# Fitting a minibinder to a helical patch on phosphoheptose isomerase

A methionine stands out at this site on phosphoheptose isomerase from a Chloroflexota bacterium. Its flexible, nonpolar side chain lies in a helical patch with a leucine and a second methionine, bordered by serines and aspartates. Nothing was tested at the bench, so all structures and effects on binding here are computational predictions.

Target sequence: MSAPELAGHLERLGRRLEMLRAESVEPMATAIEAAWRRNASMFVAGNGGSAATALHFATDLCKTTLSRDSQFPRIKAIALSANVGLLTAWSNDESFDQVFAEQLRNLACDGDLVILISTSGDSSNLLATAAIAKDLGVHSVAIAPQDSMLSGMVDITVGVEAESPQIAEDLHLAICHAVTTYMQAVLADR

Starting binder, 66 residues: GFSFSEDKEFFKNSPEGKNMKKILKFILFYRKKVKEGKATEKDKKALKLLEDVFFKEMYEYLKSKQ

The two are predicted to dock like this:
């Protein structure tokens, strides 16, 4: 017999996936396609489980979207959670609020894109990243609750509401995989 | 983590955070009007002003934590 907690989690996730509409994801997919056509760099950031999702998505954008018939131009994606040296240096020497934002100052150019992934949409290090993106002329997308502080700071929000952080994180990855699938088709058809 | 509780407390309970939530509600209202094609030019100007104020208030909050 399965525990009721297991069945309940899977049932809630299933209902949330059924509610998710391609139309709500399309603005993010369009922004990523436009950034690729501009030959722009794309940065992905998140905390905790969303740091792992950011790594996963950056990998998918760079590698999974490639086909044998179409190798160039490629998507230039970097997860800001990847460089543990920068994460620890900024955290130890200044504050955790700066660990992603300061990386944009080093790496980003006007016209680049940042994608921020958050279950709460209220974390200071992501809010700081959105603020710095605006200063640098970097376009911004959030996968976050529609009524979150982050939604007010970014150009595009893909709204995710969920009963728990774990369900939200599963939805975030599902959205990232849908966008990966879209971009794979775009790159193959060029 | 720790940033969730500190930021959550500020946005929920401080006068400044409550004002930002109020501004955000207006932003969402006008964004919906724009998306639905129902926004006047006056509405679009109001939205821009609200977004600018929200950004400035958030920037000041983030700076105060440094």
């Amino acid at each position: 017999m399965s525990a009721p907690e297991l069945a309940g989690h899977l049932e809630r996730l299933g209902r949330r996936l059924e509610m998710l509409r391609a139309e709500s994801v399309e603005p993010m997919a369009t922004a990523i396609e436009a950034a690729w056509r501009r030959n722009a760099s794309m940065f992905v950031a998140g905390n905790g489980g969303s740091a792992a999702t950011a790594l996963h998505f950056a990998t998918d954008l760079c590698k999974t979207t490639l086909s044998r018939d179409s190798q160039f131009p490629r998507i230039k994606a970097i997860a800001l959670s990847a460089n543990v040296g920068l994460l620890t240096a900024w955290s130890n020497d200044e504050s955790f609020d700066q660990v992603f934002a300061e990386q944009l100052r080093n790496l980003a150019c006007d016209g680049d894109l940042v994608i921020l992934i958050s279950t709460s949409g209220d974390s200071s290090n992501l809010l700081a990243t959105a603020a710095i993106a605006k200063d640098l002329g970097v376009h911004s997308v959030a996968i976050a609750p529609q009524d979150s502080m982050l939604s007010g700071m970014v150009d595009i929000t893909v709204g995710v509401e969920a009963e728990s952080p774990q369900i939200a994180e599963d939805l975030h990855l599902a959205i990232c995989h849908a966008v990966t699938t879209y971009m794979q088709a775009v790159l193959a058809d060029r | 983590g720790f940033s969730f509780s500190e930021d959550k407390e500020f946005f929920k309970n401080s006068p400044e955070g409550k004002n930002m939530k109020k501004i955000l509600k207006f932003i969402l209202f006008y964004r919906k009007k724009v998306k639905e094609g129902k926004a006047t030019e006056k509405d679009k100007k109001a939205l821009k002003l609200l977004e600018d104020v929200f950004f400035k208030e958030m920037y000041e909050y983030l700076k105060s934590k440094q």

That methionine was the target's M149, initially contacted by binder residues F11, K21, L24, F54 and M58. A script chose substitutions in the binder, and each variant was compared with its parent, the best design up to that point.

## Variant 1: K21F, F54V, L62I

Together, K21F, F54V and L62I were predicted to be severely damaging. In the parent, K21 and F54 had rested against the target's M149, F54 also met G152 and M153, and L62 covered S124, L127 and A128. The variant could not be placed reliably, leaving the cause unresolved.

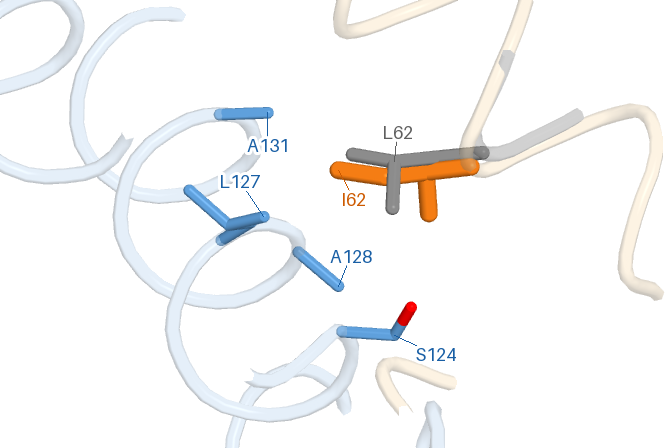
L62I laid onto the parent's pose near S124, L127, A128 and A131, with the old side chain gray, the new one orange and target residues blue. In every panel, a dashed line is a polar contact in that particular model; the discussion ignores those that don't recur across predictions.

## Variant 2: F11L, Y61R, Q66E

The combination of F11L, Y61R and Q66E was predicted to be strongly deleterious. F11 had spanned the target's D122, L127 and M149, whereas the smaller leucine reached only M149. Positions 61 and 66 lost marginal contacts, and the binder's K65 lost its hydrogen bond to target S124. Reduced coverage at position 11 plausibly contributed.

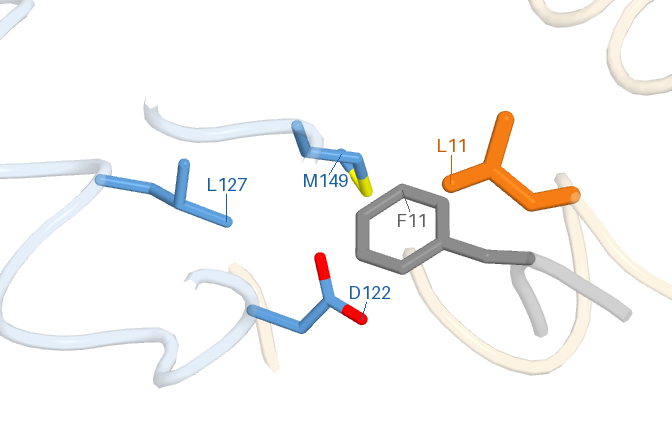
F11L beside the target's D122, L127 and M149.

## Variant 3: L24F, Y61A

Pairing L24F with Y61A was predicted to be highly damaging. L24 had nestled against the target's D147, S148 and M149, while Y61 only grazed S124. A phenyl ring may have fitted that space poorly, but no dependable pose emerged to confirm it.

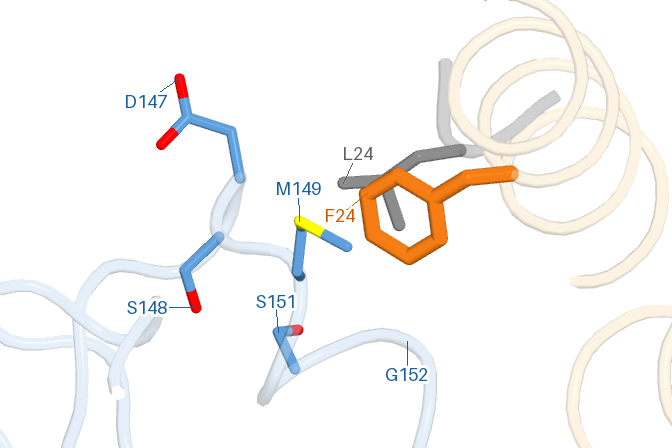
L24F near the target's D147, S148, M149, S151 and G152.

## Variant 4: F11Y, L24Q, Q66Y

F11Y, L24Q and Q66Y were jointly predicted to be very deleterious. F11 and L24 had both lain against the target's M149, and Q66 just brushed Q98. Polar groups beside the methionine could be costly to bury, although the variant's position was too uncertain to tell.

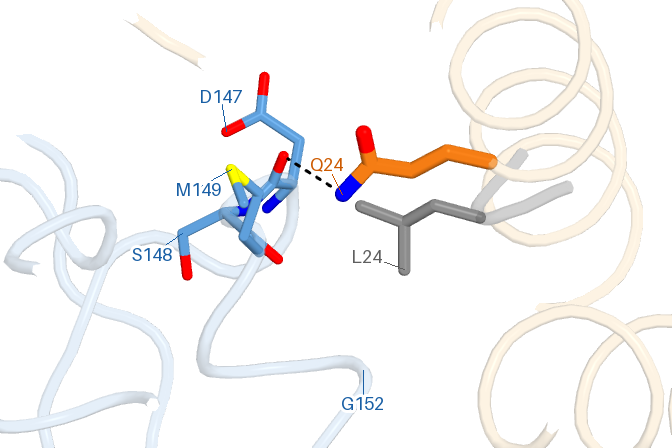
L24Q with the target's D147, S148, M149 and G152.

## Variant 5: D7K, R31V, K65L

The set D7K, R31V and K65L was predicted to be severely damaging, and the model found no convincing placement. D7 and K65 had hydrogen-bonded to the target's S124, K65 formed a salt bridge with D97, and R31 bonded to the S151 backbone. Valine and leucine side chains cannot make such bonds, and lysine reversed the charge at position 7.

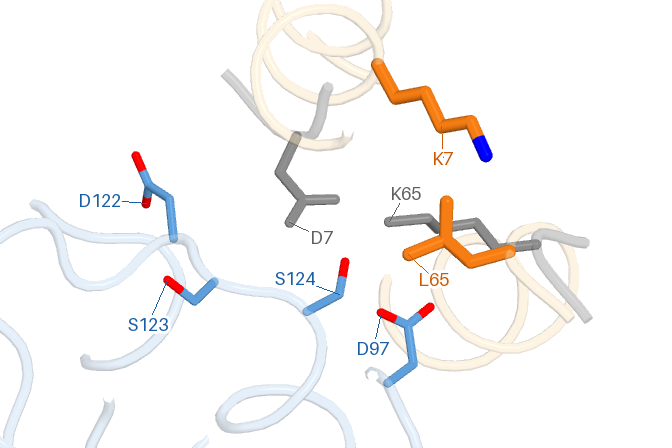
D7K and K65L overlaid on the parent's pose by the target's D97, D122, S123 and S124.

## Variant 6: F11W, M58F, Y59H

Introducing F11W, M58F and Y59H was predicted to be strongly deleterious. F11 and M58 had shared the target's L127 and M149, and Y59 had leaned on A131. The binder adopted a different pose in which none of the new residues held a lasting contact, perhaps because the larger rings crowded the nonpolar patch.

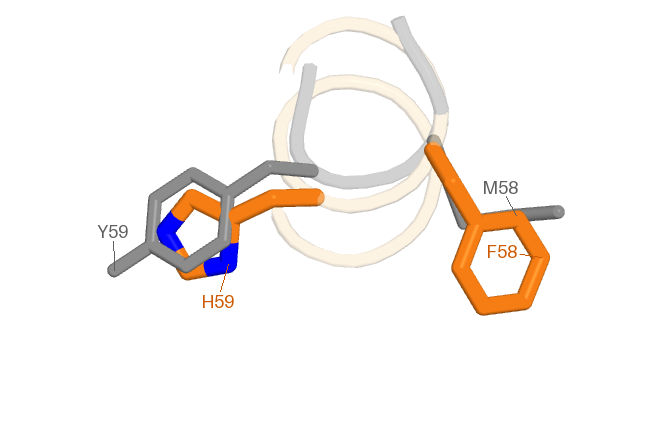
M58F and Y59H, with the old binder laid onto the new pose and no target residue close enough to draw.

## Variant 7: F4E, Y59R

F4E with Y59R was predicted to be advantageous. In a binder loop, F4 had simply rested on the target's S123, whereas glutamate hydrogen-bonded to S120 and S123. On helix 3, arginine replaced tyrosine's packing against A131 with a bond to its backbone and a salt bridge to D135. Both appeared to suit the site's polar border, and this variant became the parent.

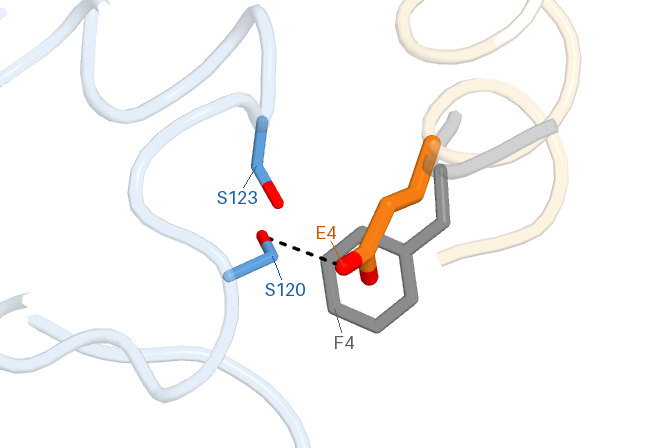
F4E next to the target's S120 and S123.

## Variant 8: K8Q, K21R, M58I

As a group, K8Q, K21R and M58I were predicted to be beneficial. Q8 settled against the target's S120, which lysine had only skimmed. R21 kept the contact with M149, and I58 retained methionine's partners L127, M149 and M153. A stiffer, branched side chain may have filled that spot more snugly, but the contacts explained little. All three were carried forward.

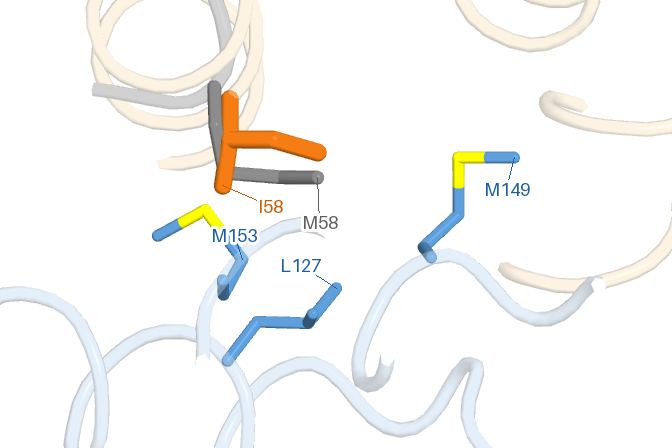
M58I against the target's L127, M149 and M153.

## Variant 9: M20Y, F54L, E57L

The trio M20Y, F54L and E57L was predicted to be advantageous. Y20 lay against the target's M149, which methionine had hardly reached. L54 gave up M149 but kept G152 and M153, and position 57 remained without a steady partner.

Elsewhere, the binder's K12 gained a salt bridge to target D122 and a hydrogen bond to the D147 backbone, and F55 regained contact with A131, while R21 loosened from M149 and E4 lost S120. The gain may have come from this wider resettling. This variant became the new parent.

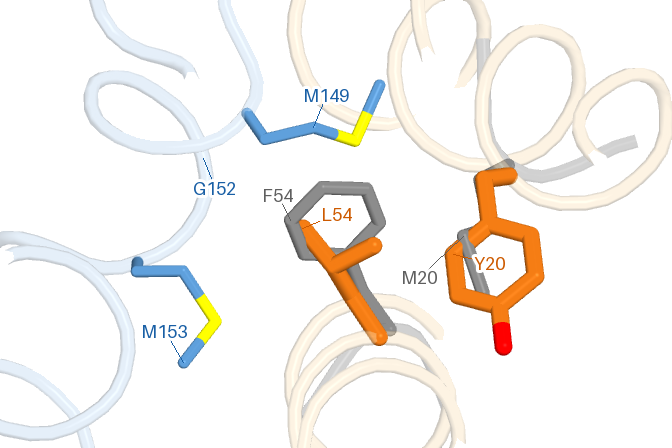
F54L and M20Y around the target's M149, G152 and M153.

## Variant 10: L54Y, K65R

L54Y plus K65R was predicted to be deleterious. Tyrosine kept the target's G152 and M153 and added both packing and a backbone hydrogen bond at M149. R65 preserved the bonds to D97 and S124. However, the binder's K12 lost D122 and D147, and F55 lost A131, so the local gains may have cost more elsewhere. The parent was retained.

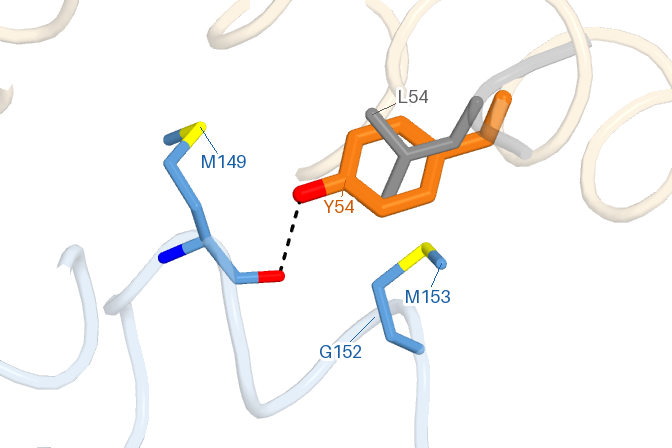
L54Y alongside the target's M149, G152 and M153.

## Variant 11: F2H, L54E, K65E

Combining F2H, L54E and K65E was predicted to be severely damaging, with no trustworthy pose. F2 no longer had a stable partner in the parent. Glutamate, though, put a charge where L54 had met the target's G152 and M153, and another where K65 had paired with D97. Burial of the first and repulsion of the second were both plausible penalties.

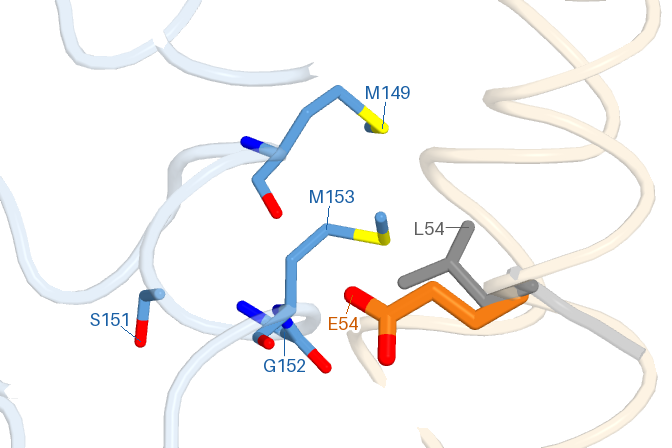
L54E superimposed on the parent's pose near the target's M149, S151, G152 and M153.

## Variant 12: R21I, I58L, Y61L

R21I, I58L and Y61L together were predicted to be highly deleterious. L58 held the target's L127 and M153 but lost M149, while contacts at positions 21 and 61 stayed faint. The binder's E4 gained hydrogen bonds to target T119 and S120, but Q8 and K12 lost their partners. Since methionine and isoleucine had both reached M149, side-chain shape at position 58 may have mattered.

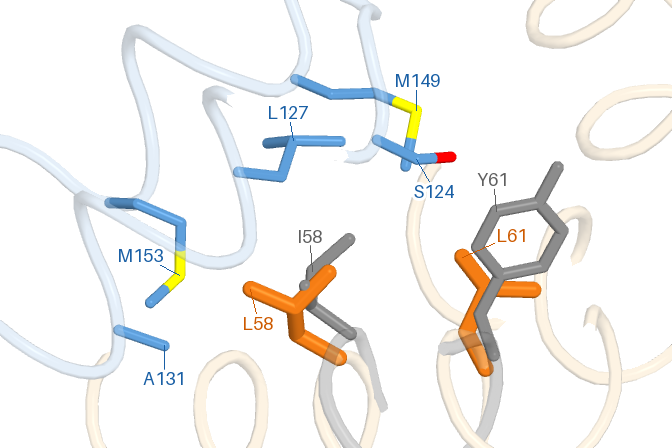
I58L and Y61L among the target's S124, L127, A131, M149 and M153.

## Variant 13: F2H, R31Y, R59Y

The variant carrying F2H, R31Y and R59Y was predicted to be strongly damaging and could not be positioned with confidence. R31 had bonded to the target's backbone at S151, G152 and V154, and R59 had engaged A131 and D135. Tyrosine lacks arginine's charge and multiple hydrogen-bond donors. Earlier designs had docked with Y59, which cast some suspicion on R31Y without isolating it.

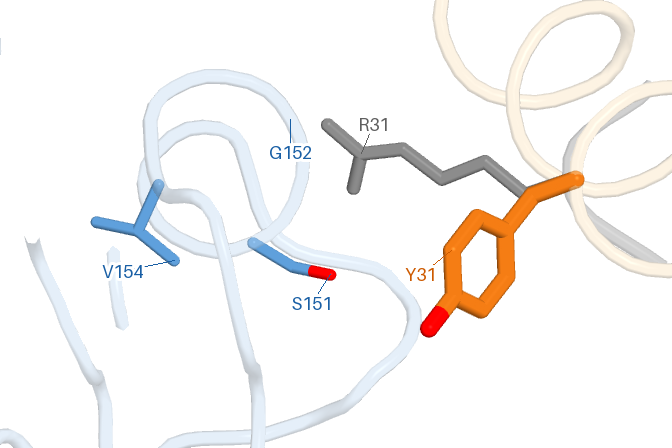
R31Y laid onto the parent's pose beside the target's S151, G152 and V154.

## Variant 14: F11M, L28R, F55R

Taken together, F11M, L28R and F55R were predicted to be severely deleterious. M11 kept the target's D122 and M149 but missed L127, and position 28 switched from D147 to Q146. R55 lost phenylalanine's contact with A131 and brought a positive charge close to the target's K134, probably causing repulsion. The binder's K12 also lost its bonds.

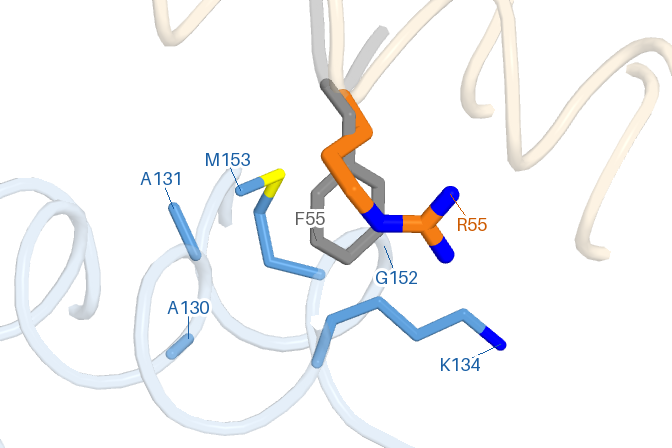
F55R by the target's A130, A131, K134, G152 and M153.

## Variant 15: D7A, L24K, F55L

D7A, L24K and F55L were collectively predicted to be very damaging. Alanine could not reproduce D7's hydrogen bonds to the target's S124, lysine added charge where L24 had met M149, and leucine offered less surface than F55 had laid across A131, K134 and M153. Without a reliable pose, these explanations remained conjecture.

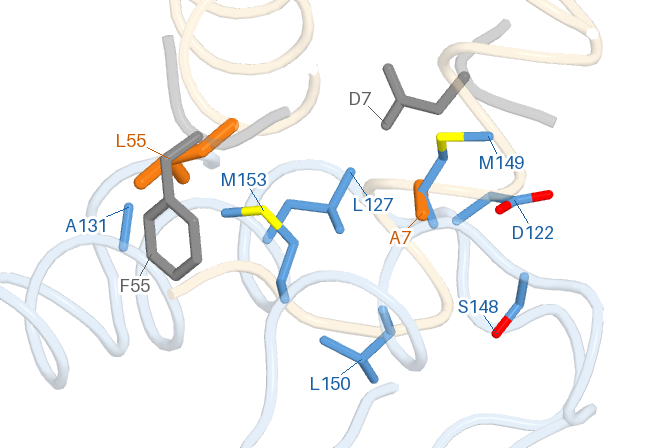
F55L and D7A overlaid on the parent's pose, with target residues including D122, L127, A131, M149 and M153.

## Variant 16: F26G, L62I

The pair F26G and L62I was predicted to be neutral. Position 26 had no persistent target contact before or after. I62 kept the target's A128 but lost S124, and the binder's Q8 slipped off S120. Isoleucine was thus tolerated here, hinting that the other substitutions weighed more in variant 1, albeit in a different parent. Neither substitution was kept.

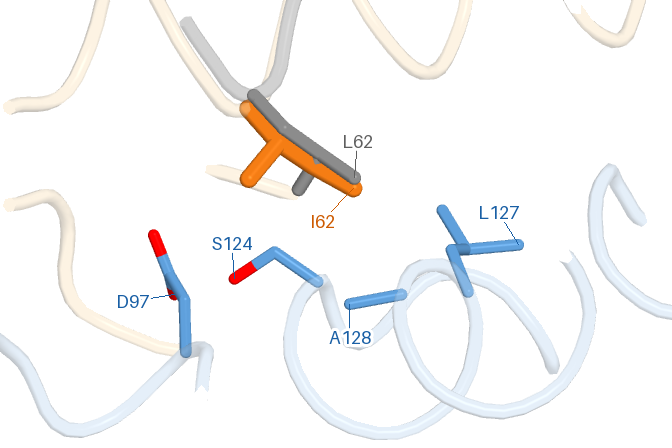
L62I near the target's D97, S124, L127 and A128.

## The resulting design

Variant 9 was the best overall, with a confidently modelled interface and far better predicted binding than the start. It carried F4E, K8Q, M20Y, K21R, F54L, E57L, M58I and Y59R.

Final sequence: GFSESEDQEFFKNSPEGKNYRKILKFILFYRKKVKEGKATEKDKKALKLLEDVLFKLIREYLKSKQ

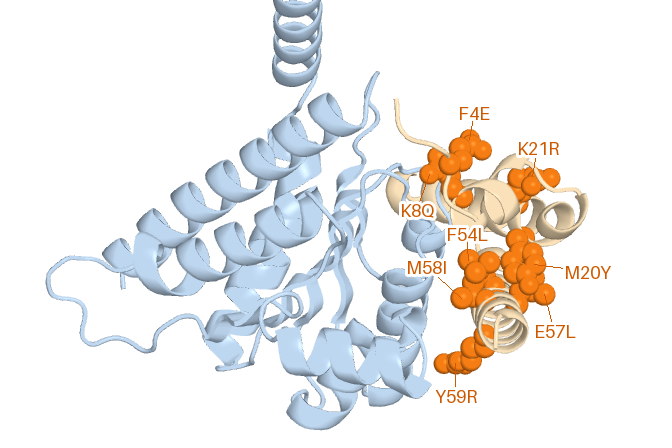
The final complex, with the target pale blue, the binder pale orange and side chains that differ from the start as orange spheres.

## What the target wants from a binder

Because substitutions came in groups, preferences at single positions remained inferences. The predictions favored close nonpolar coverage of the target's L127, M149 and M153. The binder supplied this with aromatic rings at F11, Y20 and F55 and aliphatic side chains at L24, L54 and I58, flanked by L28 and L62.

Around that core, they favored matched polar partners: binder D7 for target S124, K65 for D97 and S124, R59 for D135, and R31 for the backbone at S151, G152 and V154. A lysine at position 12 bridging D122 and D147 also looked valuable, since variants 10, 12 and 14 all lost those bonds and fared worse.

The predictions argued against charges in the nonpolar core, an acid facing the target's D97, added positive charge beside its K134, and replacing the binder's F11 or L24. Extra contacts at one position were no assurance of better predicted binding when established ones were lost elsewhere.